The target is a TIR domain-containing protein from the mimosoid clade, and the sequence used may be just one domain of it. The site in question is a surface of strands and flanking helices, rich in hydrophobic side chains and interspersed with polar ones.

Target sequence: MATFATSSQARLEKYDVFISFRGSDVRDGFLTHLTKQLHQEGIDVYVDEMLERGDEISSALLEAIERSIIALVIFTKDYASSRWCLEELLKIMKCKEINSQIVIPVFYNIDLSHVRHQEGTYAEAFAQHKKKFEDHLLRIWRSILKEATNLSGYHSSNIP

The starting design is a 73-residue helical minibinder: EEEEAEEMKERMVRILRLAIKILRIIFRLLKDDSGGGDDEDVEEQMAYMYRIAERVYRRFVKQIEEVAEEEEQ

Computed backbone of the complex, before any changes:
């Protein structure tokens, strides 16, 4: 009981919360306050700023997503402009399906409908992605954004 | 086994408490940014929070039931 179950549990749950975000949109404000209050409650938080520099998603980042109990996804105006944020979201939503990870979407200074229907800055982001990526990948990213908005409790009765 | 089911139940409760705590922090910060203090916002936030917790609860109950059914076979 103690040795094997304890070791397996410890390796599977390294962080309480993984936060997915676009750093340029939340630096020096919302994210700083959020992480401070989470730490004050004794909550283990993983925050990775590497995506700001356009670096590829590391294996350490993917592992952090897998080993987090809860994933917070902070949708802001420029979230979808980073292919790596979109790839991160894909991993998060996969972990939700396979590992029962809890995903909490937060819409910060952006309308949920703009995320769900890829309007405004999200339309601009996808216009740029269309120049670089295949249509199949774009459809996957659009679908996962829509799926993530469903987690907030906005059902088809509210948004067609 | 009963030990496995009890561990899953304890894990579920811990995760639910964690999720609720995080949501309360998030809603407080979102309310502060908007300059809120409106009782209507609090009710909407509570409803959203309970909806999330209910989905988490239902998922774990279903997992517990599936494990129990597999052990019977």
């Amino acid at each position: 009981m103690a040795t094997f179950a304890t070791s397996s549990q410890a390796r599977l749950e390294k962080y309480d919360v993984f936060i997915s975000f676009r750093g340029s949109d939340v630096r020096d404000g919302f994210l700083t306050h959020l992480t401070k209050q989470l730490h004050q409650e004794g909550i283990d938080v993983y925050v990775d700023e590497m995506l700001e520099r356009g670096d590829e998603i590391s294996s350490a980042l993917l592992e952090a997503i897998e080993r987090s109990i809860i994933a917070l996804v902070i949708f802001t105006k420029d979230y979808a402009s980073s292919r790596w944020c979109l790839e991160e979201l894909l991993k998060i939503m996969k972990c939700k399906e396979i590992n029962s990870q809890i995903v909490i979407p937060v819409f910060y200074n952006i309308d949920l409908s703009h995320v769900r229907h890829q309007e405004g800055t999200y339309a601009e982001a996808f216009a740029q992605h269309k120049k670089k990526f295949e249509d199949h990948l774009l459809r996957i990213w659009r679908s996962i954004l829509k799926e993530a908005t469903n987690l907030s409790g906005y059902h088809s009765s509210n948004i067609p | 086994e009963e030990e496995e089911a009890e561990e899953m139940k304890e894990r579920m409760v811990r995760i639910l408490r964690l999720a609720i705590k995080i949501l309360r922090i998030i809603f407080r910060l979102l309310k502060d940014d908007s300059g809120g203090g409106d009782d209507e916002d609090v009710e909407e936030q509570m409803a959203y929070m309970y909806r999330i917790a209910e989905r988490v609860y239902r998922r774990f109950v279903k997992q517990i039931e599936e494990v129990a059914e597999e052990e019977e076979q």

All structures and binding effects here are model predictions, so experiments might show something different. Each mutant is made from, and compared with, the parent sequence, meaning the best binder so far. Residues belong to the binder unless marked as the target's.

Where does the Leu23→Ile + Arg55→Tyr mutant land relative to the parent sequence?

It is predicted to be on par, and the parent stays. Ile23 rests against target Ile104 as leucine did. Tyr55 gives up arginine's packing and backbone hydrogen bond with target Leu151, while Ile52 gains contact with target Pro105, which may offset the loss.

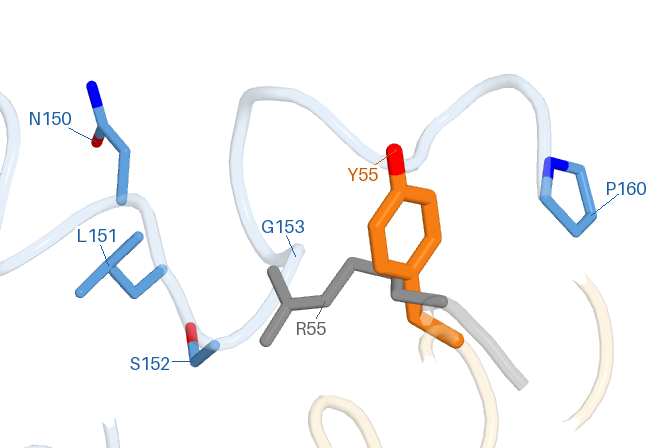
Arg55→Tyr, with the old side chain gray, the new one orange, and target residues including Leu151 and Ser152 blue. Here and below, any dashes link polar atoms that lie close in one sampled model; the text follows the consensus of the predictions, so the two can differ.

With Glu44→Gln + Arg51→Asn + Ile52→Leu, does the binder become less sticky toward the target?

No, it is modelled as about equally sticky, so nothing is kept. Gln44 and Asn51 only graze the target. Leu52 settles against target Ile104, as does Tyr48, and Arg55 adds a hydrogen bond to the backbone of target Val103, all without a clear benefit.

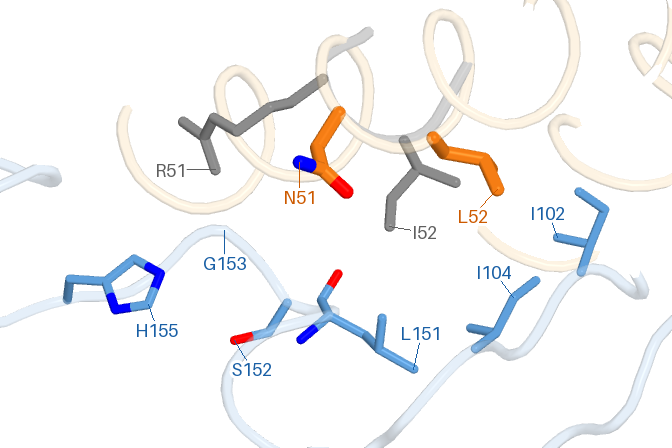
Arg51→Asn and Ile52→Leu near target Ile104, Leu151 and Gly153.

Would you expect Arg14→Lys + Ile15→Phe + Ile25→Ser + Tyr48→Gln to destabilise the complex?

Yes, the prediction is a much less stable complex, and the mutant is dropped. In the parent, Ile15 meets target Ile69, Ile25 meets target Gln37 and Leu38, and Tyr48 hydrogen-bonds to the backbone of target Pro105. The mutant cannot be placed reliably, so disruption of these contacts is only a plausible explanation.

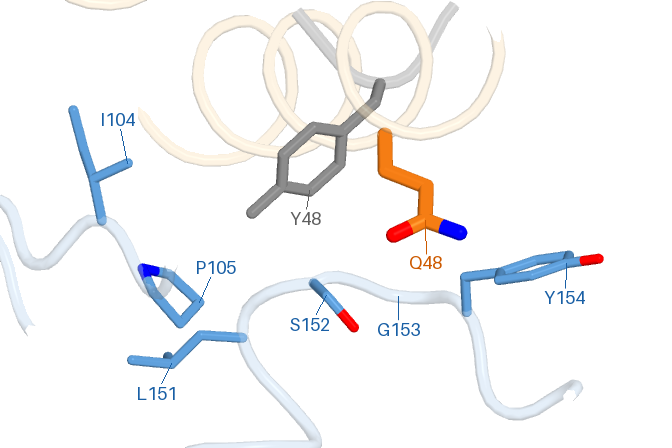
Tyr48→Gln near target Ile104, Pro105 and Ser152.

After Ile22→Val + Glu44→Gln + Arg51→Asn + Phe60→Tyr, does binding go down?

No, predicted binding goes up instead, and this mutant becomes the parent sequence. The smaller Val22 keeps target Ile70 but lets go of target Val17. Gln44 has no lasting contact, Asn51 stays marginal, and Tyr60 brushes target Ser100 as Arg59 leaves it. These contacts do not explain the gain.

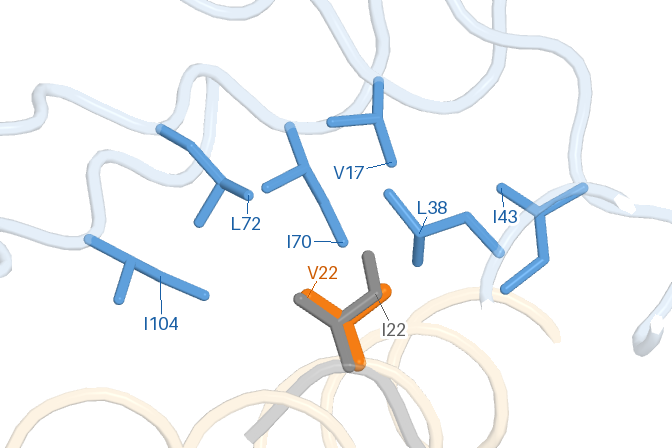
Ile22→Val among target Val17, Leu38 and Ile70.

How does Tyr48→Val + Arg59→Gln compare with the parent sequence?

It comes out about level in the prediction and is not adopted. Val48 retains tyrosine's contact with target Ser152 but no longer reaches target Leu112. Gln59 removes a positive charge near target Lys96, so reduced repulsion may balance reduced packing.

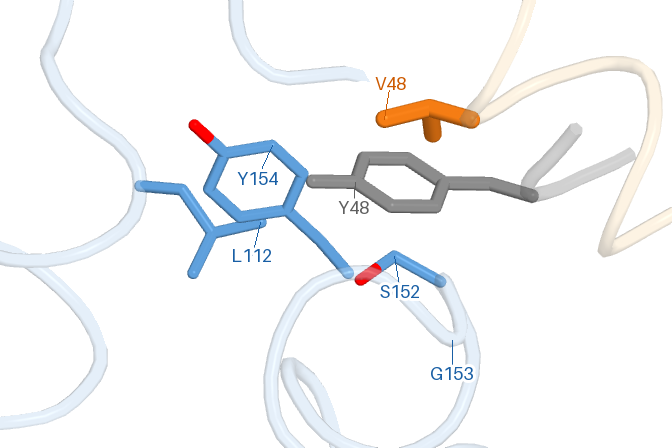
Tyr48→Val beside target Leu112 and Ser152.

Does Leu18→Glu + Asp33→Ala make the binder less sticky?

Yes, it is predicted to be less sticky, and the parent stands. Leu18 nestles among target Asp16, Ile43, Ile69 and Ile70. Glutamate loses that packing and brings a negative charge close to target Asp16, a likely penalty. Ala33 also loses a hydrogen bond to target Tyr108, though this pair cannot separate the two effects.

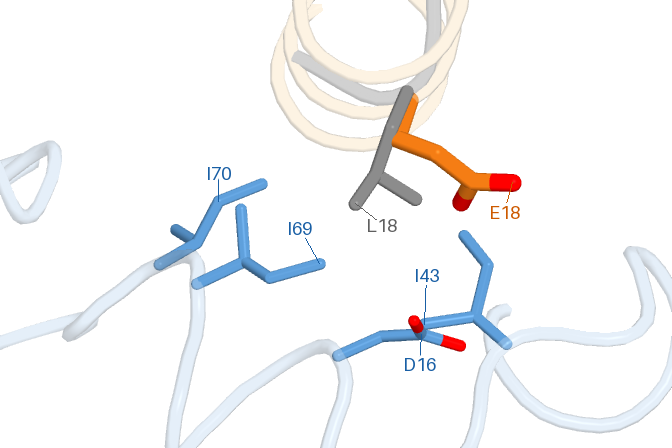
Leu18→Glu among target Asp16, Ile43, Ile69 and Ile70.

Is Ile26→Ala + Val56→Glu likely to destabilise the complex?

Yes, the complex is modelled as less stable, so neither mutation is kept. Ile26 lies against target Leu72 and Val106, whereas alanine hardly reaches the surface. Glu56 loses valine's contact with target Ile102, perhaps because a charge suits that hydrophobic partner poorly. The binder also shifts, and Arg55 loses its hydrogen bond to target Leu151.

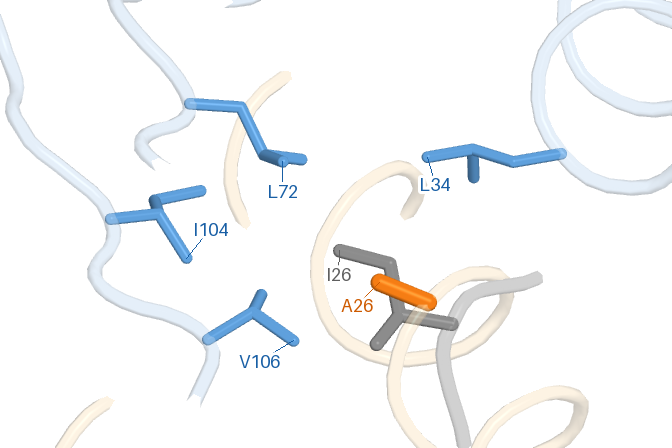
Ile26→Ala near target Leu34, Leu72 and Val106.

Does binding fall after Ile15→Leu + Leu18→Phe + Arg59→His?

Yes, predicted binding falls sharply, and the parent is retained. Leu15 still meets target Ile69, Phe18 keeps leucine's partners and adds target Val17, and His59 skims target Ser100. The contacts show no obvious cause, although the aromatic ring may be too bulky for this recess.

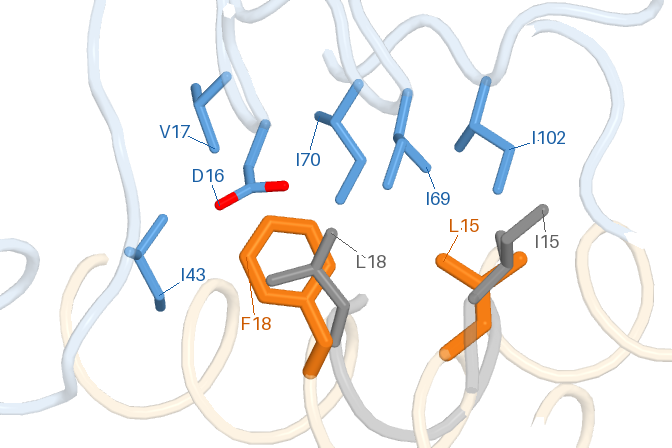
Leu18→Phe and Ile15→Leu near target Val17, Ile43, Ile69 and Ile70.

Where does Val22→Met + Ile25→Leu stand against the parent sequence?

Below it, by prediction, so it is set aside. Met22 extends beyond target Ile70 to target Val17, Leu38 and Leu72, and Leu25 adds target Leu34. However, hydrogen bonds from Arg28 to target Gln37 and from Arg55 to target Leu151 disappear. Extra bulk at the centre may disturb the fit elsewhere.

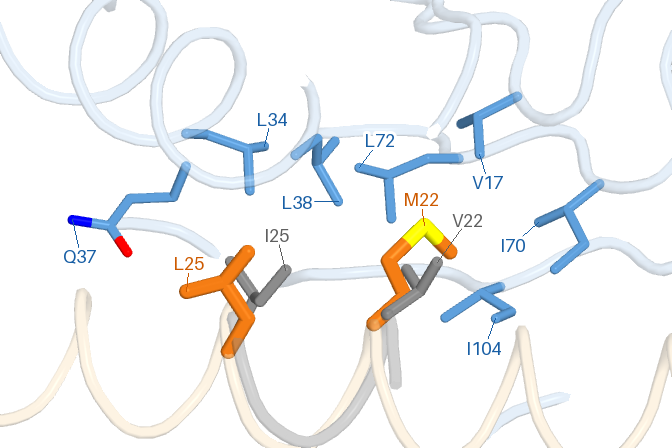
Val22→Met and Ile25→Leu near target Val17, Leu34, Leu38 and Leu72.

With Ile26→Thr + Tyr48→Val + Ile52→Leu, is the binder any less sticky?

No, its computed stickiness is about the same, and the parent remains. Thr26 only skirts target Leu72 and Val106, where isoleucine sat snugly. Val48 trades target Leu112 for target Phe107 and Tyr154, Leu52 keeps target Ile104, and Lys21 gains a salt bridge with target Glu41. Gains and losses may cancel.

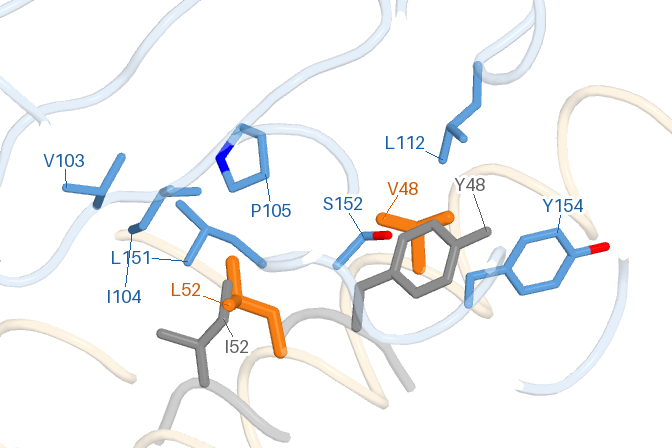
Tyr48→Val and Ile52→Leu near target Ile104, Leu112, Ser152 and Tyr154.

Would you expect Asp33→Ala + Ser34→Ile to make the complex less stable?

No, the complex is predicted to be stabilised, and both mutations enter the parent sequence. Ala33 gives up the hydrogen bond to target Tyr108, and position 34 has no persistent contact before or after. The benefit may be indirect: Lys21 pairs with target Glu41, and Asn51 closes onto target Ser152 and Gly153. This also points to Leu18→Glu as the likelier cause of the earlier setback involving Ala33.

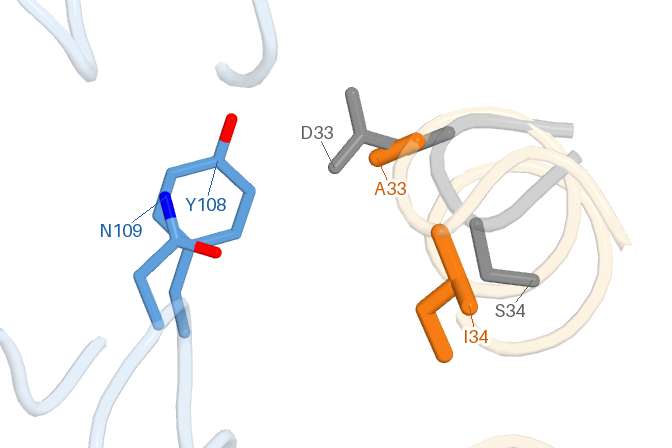
Asp33→Ala and Ser34→Ile beside target Tyr108 and Asn109.

After Leu18→Glu + Ile25→Val + Leu30→Ile + Tyr48→Leu, does binding weaken?

Yes, modelled binding weakens greatly, and the mutant is discarded. No dependable bound arrangement emerges. Glutamate at 18 is again a suspect, but the other mutations also alter packing side chains, including Leu30, which in the parent contacts target Phe30 and Val106.

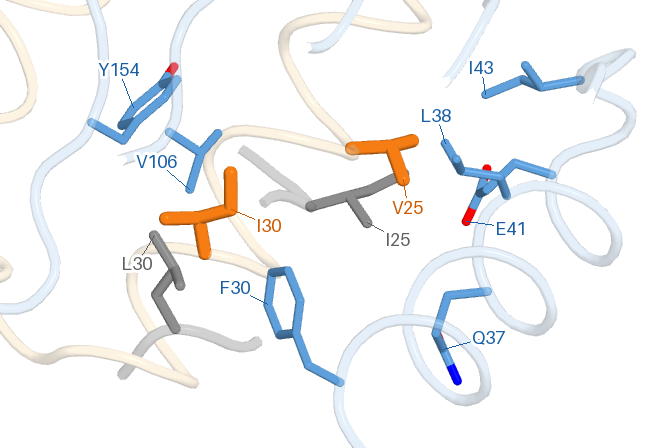
Ile25→Val and Leu30→Ile near target Phe30, Gln37, Leu38 and Val106.

Where does Gln45→Glu + Arg55→Glu land relative to the parent sequence?

It is predicted to land below it and is not carried forward. Gln45 and Arg55 hydrogen-bond to the target backbone at Phe107 and Leu151, respectively. Both bonds vanish, possibly because glutamate cannot donate to a backbone carbonyl. Glu55 does form a salt bridge with target Lys96, but the binder shifts and Tyr48 loses target Phe107 and Leu112.

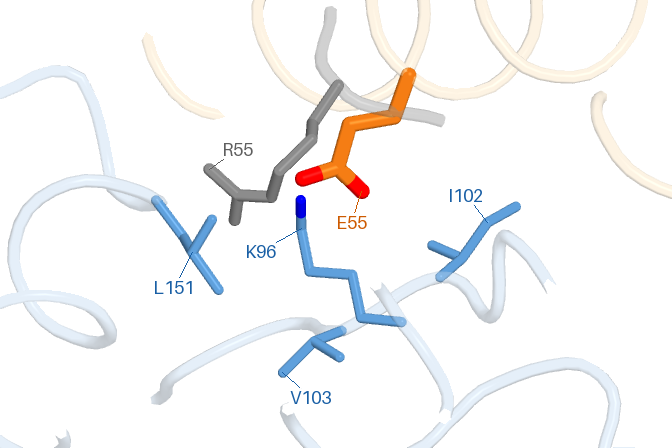
Arg55→Glu near target Lys96 and Leu151, with the old binder laid onto the new pose.

Does the binder become less sticky with Ile26→Thr + Leu29→Met + Asp41→Asn?

No, it is predicted to become stickier, making this the new parent sequence. Flexible Met29 keeps leucine's partners, target Phe30, His33, Leu34 and Gln37. Thr26 touches the target more lightly than isoleucine, Asn41 has no regular partner, and Lys21 loses its salt bridge. The contacts leave the improvement unexplained, and no single mutation can claim it.

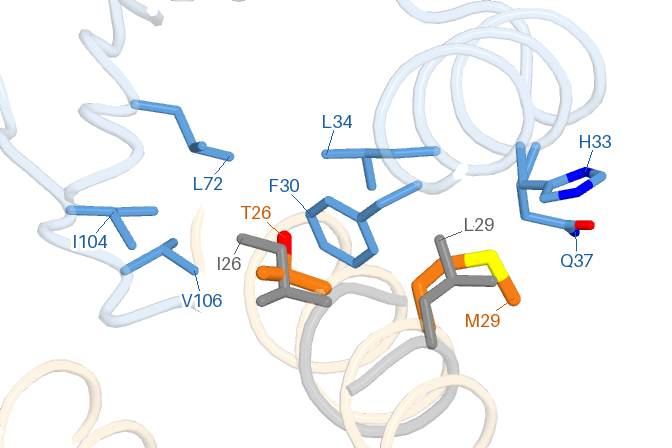
Leu29→Met and Ile26→Thr near target Phe30, His33, Leu34 and Leu72.

Should Leu30→Met + Ala47→Phe + Arg55→Phe + Tyr60→Phe be expected to destabilise the complex?

Yes, computed stability drops steeply, and the parent stays. Met30 adds target Tyr108, Phe60 keeps target Ile102, and Phe47 finds no stable partner. Phe55 leans on target Leu151 but cannot reproduce arginine's hydrogen bonds to the target backbone at Asn150 and Leu151. Tyr48 and Asn51 also lose target Ser152, suggesting that this edge of the interface loosens.

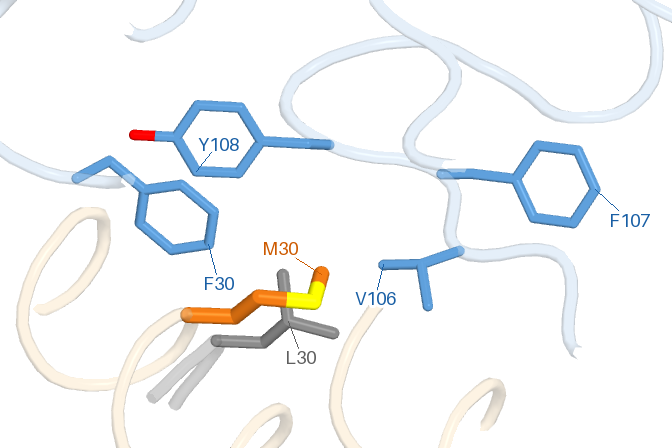
Leu30→Met near target Phe30, Val106 and Tyr108.

Does binding go down after Glu1→Asn + Met8→Gln + Ile20→Leu + Arg59→Gln?

No, predicted binding stays roughly level, and the parent is unchanged. Positions 1, 8 and 20 make no sustained target contact in either design. Gln59 loses arginine's hydrogen bonds to target Ser100, which suggests that they contribute little.

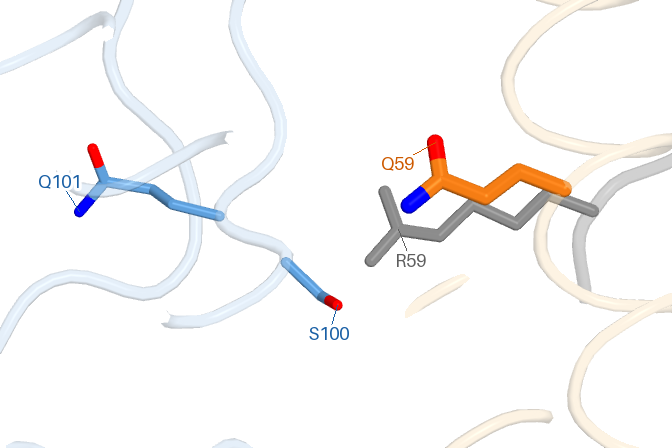
Arg59→Gln beside target Ser100 and Gln101.

How does Leu23→Ile + Ile52→Leu + Arg55→Lys place against the parent sequence?

The prediction puts it lower, so it is not kept. Ile23 still meets target Ile104, and Leu52 exchanges target Pro105 for target Leu151. Lys55 keeps the backbone hydrogen bond to target Leu151 but not to target Asn150, and Asn51 loses its bond to target Ser152. Arginine's broader charged group may span this backbone better.

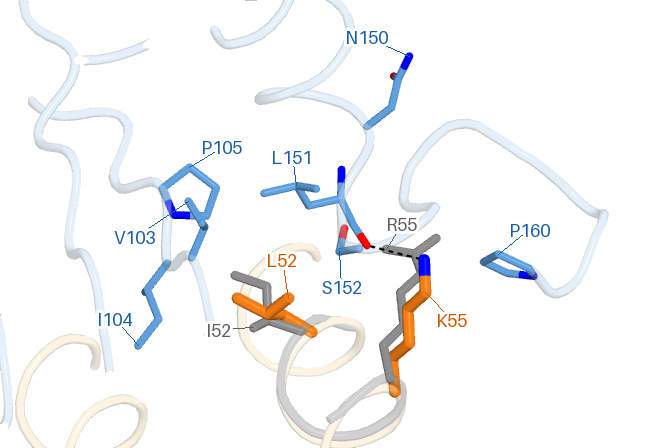
Ile52→Leu and Arg55→Lys near target Ile104, Pro105, Asn150 and Leu151.

With Ile15→Val + Lys21→Glu + Met29→Arg, does the binder lose stickiness?

Yes, it is predicted to be far less sticky, and the parent is kept. Its position on the target is too uncertain to assign contacts. Judging from the parent, Glu21 could repel target Glu41, Arg29 would bring a charge against target Phe30 and Leu34, and Val15 offers less surface to target Ile69.

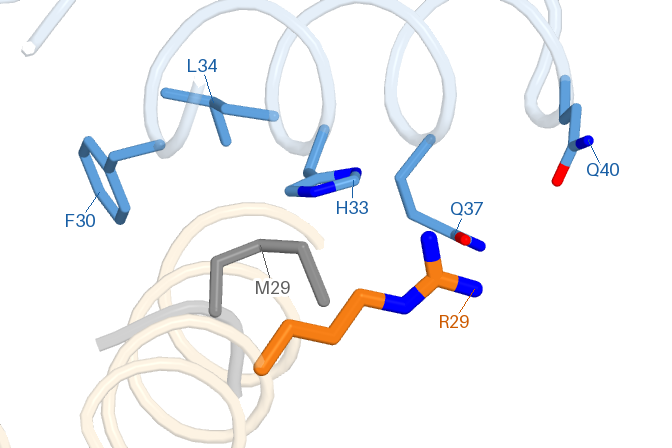
Met29→Arg near target Phe30, His33, Leu34 and Gln37, with the mutant laid onto the earlier design's pose.

The best design overall carries Ile22→Val + Ile26→Thr + Leu29→Met + Asp33→Ala + Ser34→Ile + Asp41→Asn + Glu44→Gln + Arg51→Asn + Phe60→Tyr. It is predicted to bind far better than the starting design, with a confidently modelled interface.

Its sequence is: EEEEAEEMKERMVRILRLAIKVLRITFRMLKDAIGGGDDENVEQQMAYMYNIAERVYRRYVKQIEEVAEEEEQ

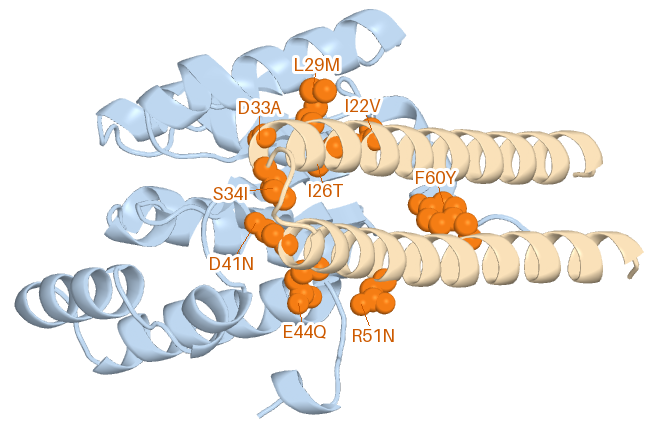
The whole final complex, with the target pale blue, the binder pale orange, and side chains that differ from the start as orange spheres.

What, then, does this target want from a binder?

On the first helix, the predictions favor moderately sized hydrophobic side chains. Ile15 and Leu18 cover the region around target Ile69, Val22 and Ile25 meet target Leu38, Leu23 meets target Ile104, and Met29 and Leu30 flank target Phe30. Position 26 tolerates threonine, and position 33 needs no hydrogen bond. Arg11 and Lys21 place positive charges beside target Glu13 and Glu41.

On the second helix, they favor side chains that hydrogen-bond to the target's backbone: Gln45 to target Phe107, Asn51 to target Ser152, and Arg55 to target Asn150 and Leu151, although tyrosine at 55 is tolerated in one mutant of the starting design. Tyr48 adds packing at target Phe107 and Leu112, Ile52 at target Ile104, and Val56 and Tyr60 at target Ile102. Valine at 48 and glutamine at 59 appear acceptable.

Because the mutations come in groups, what to avoid is an inference. The predictions disfavor mutants with glutamate at 18, 21, 45, 55 or 56, arginine at 29, phenylalanine at 18 or methionine at 22, and they do not reward extra contacts for their own sake.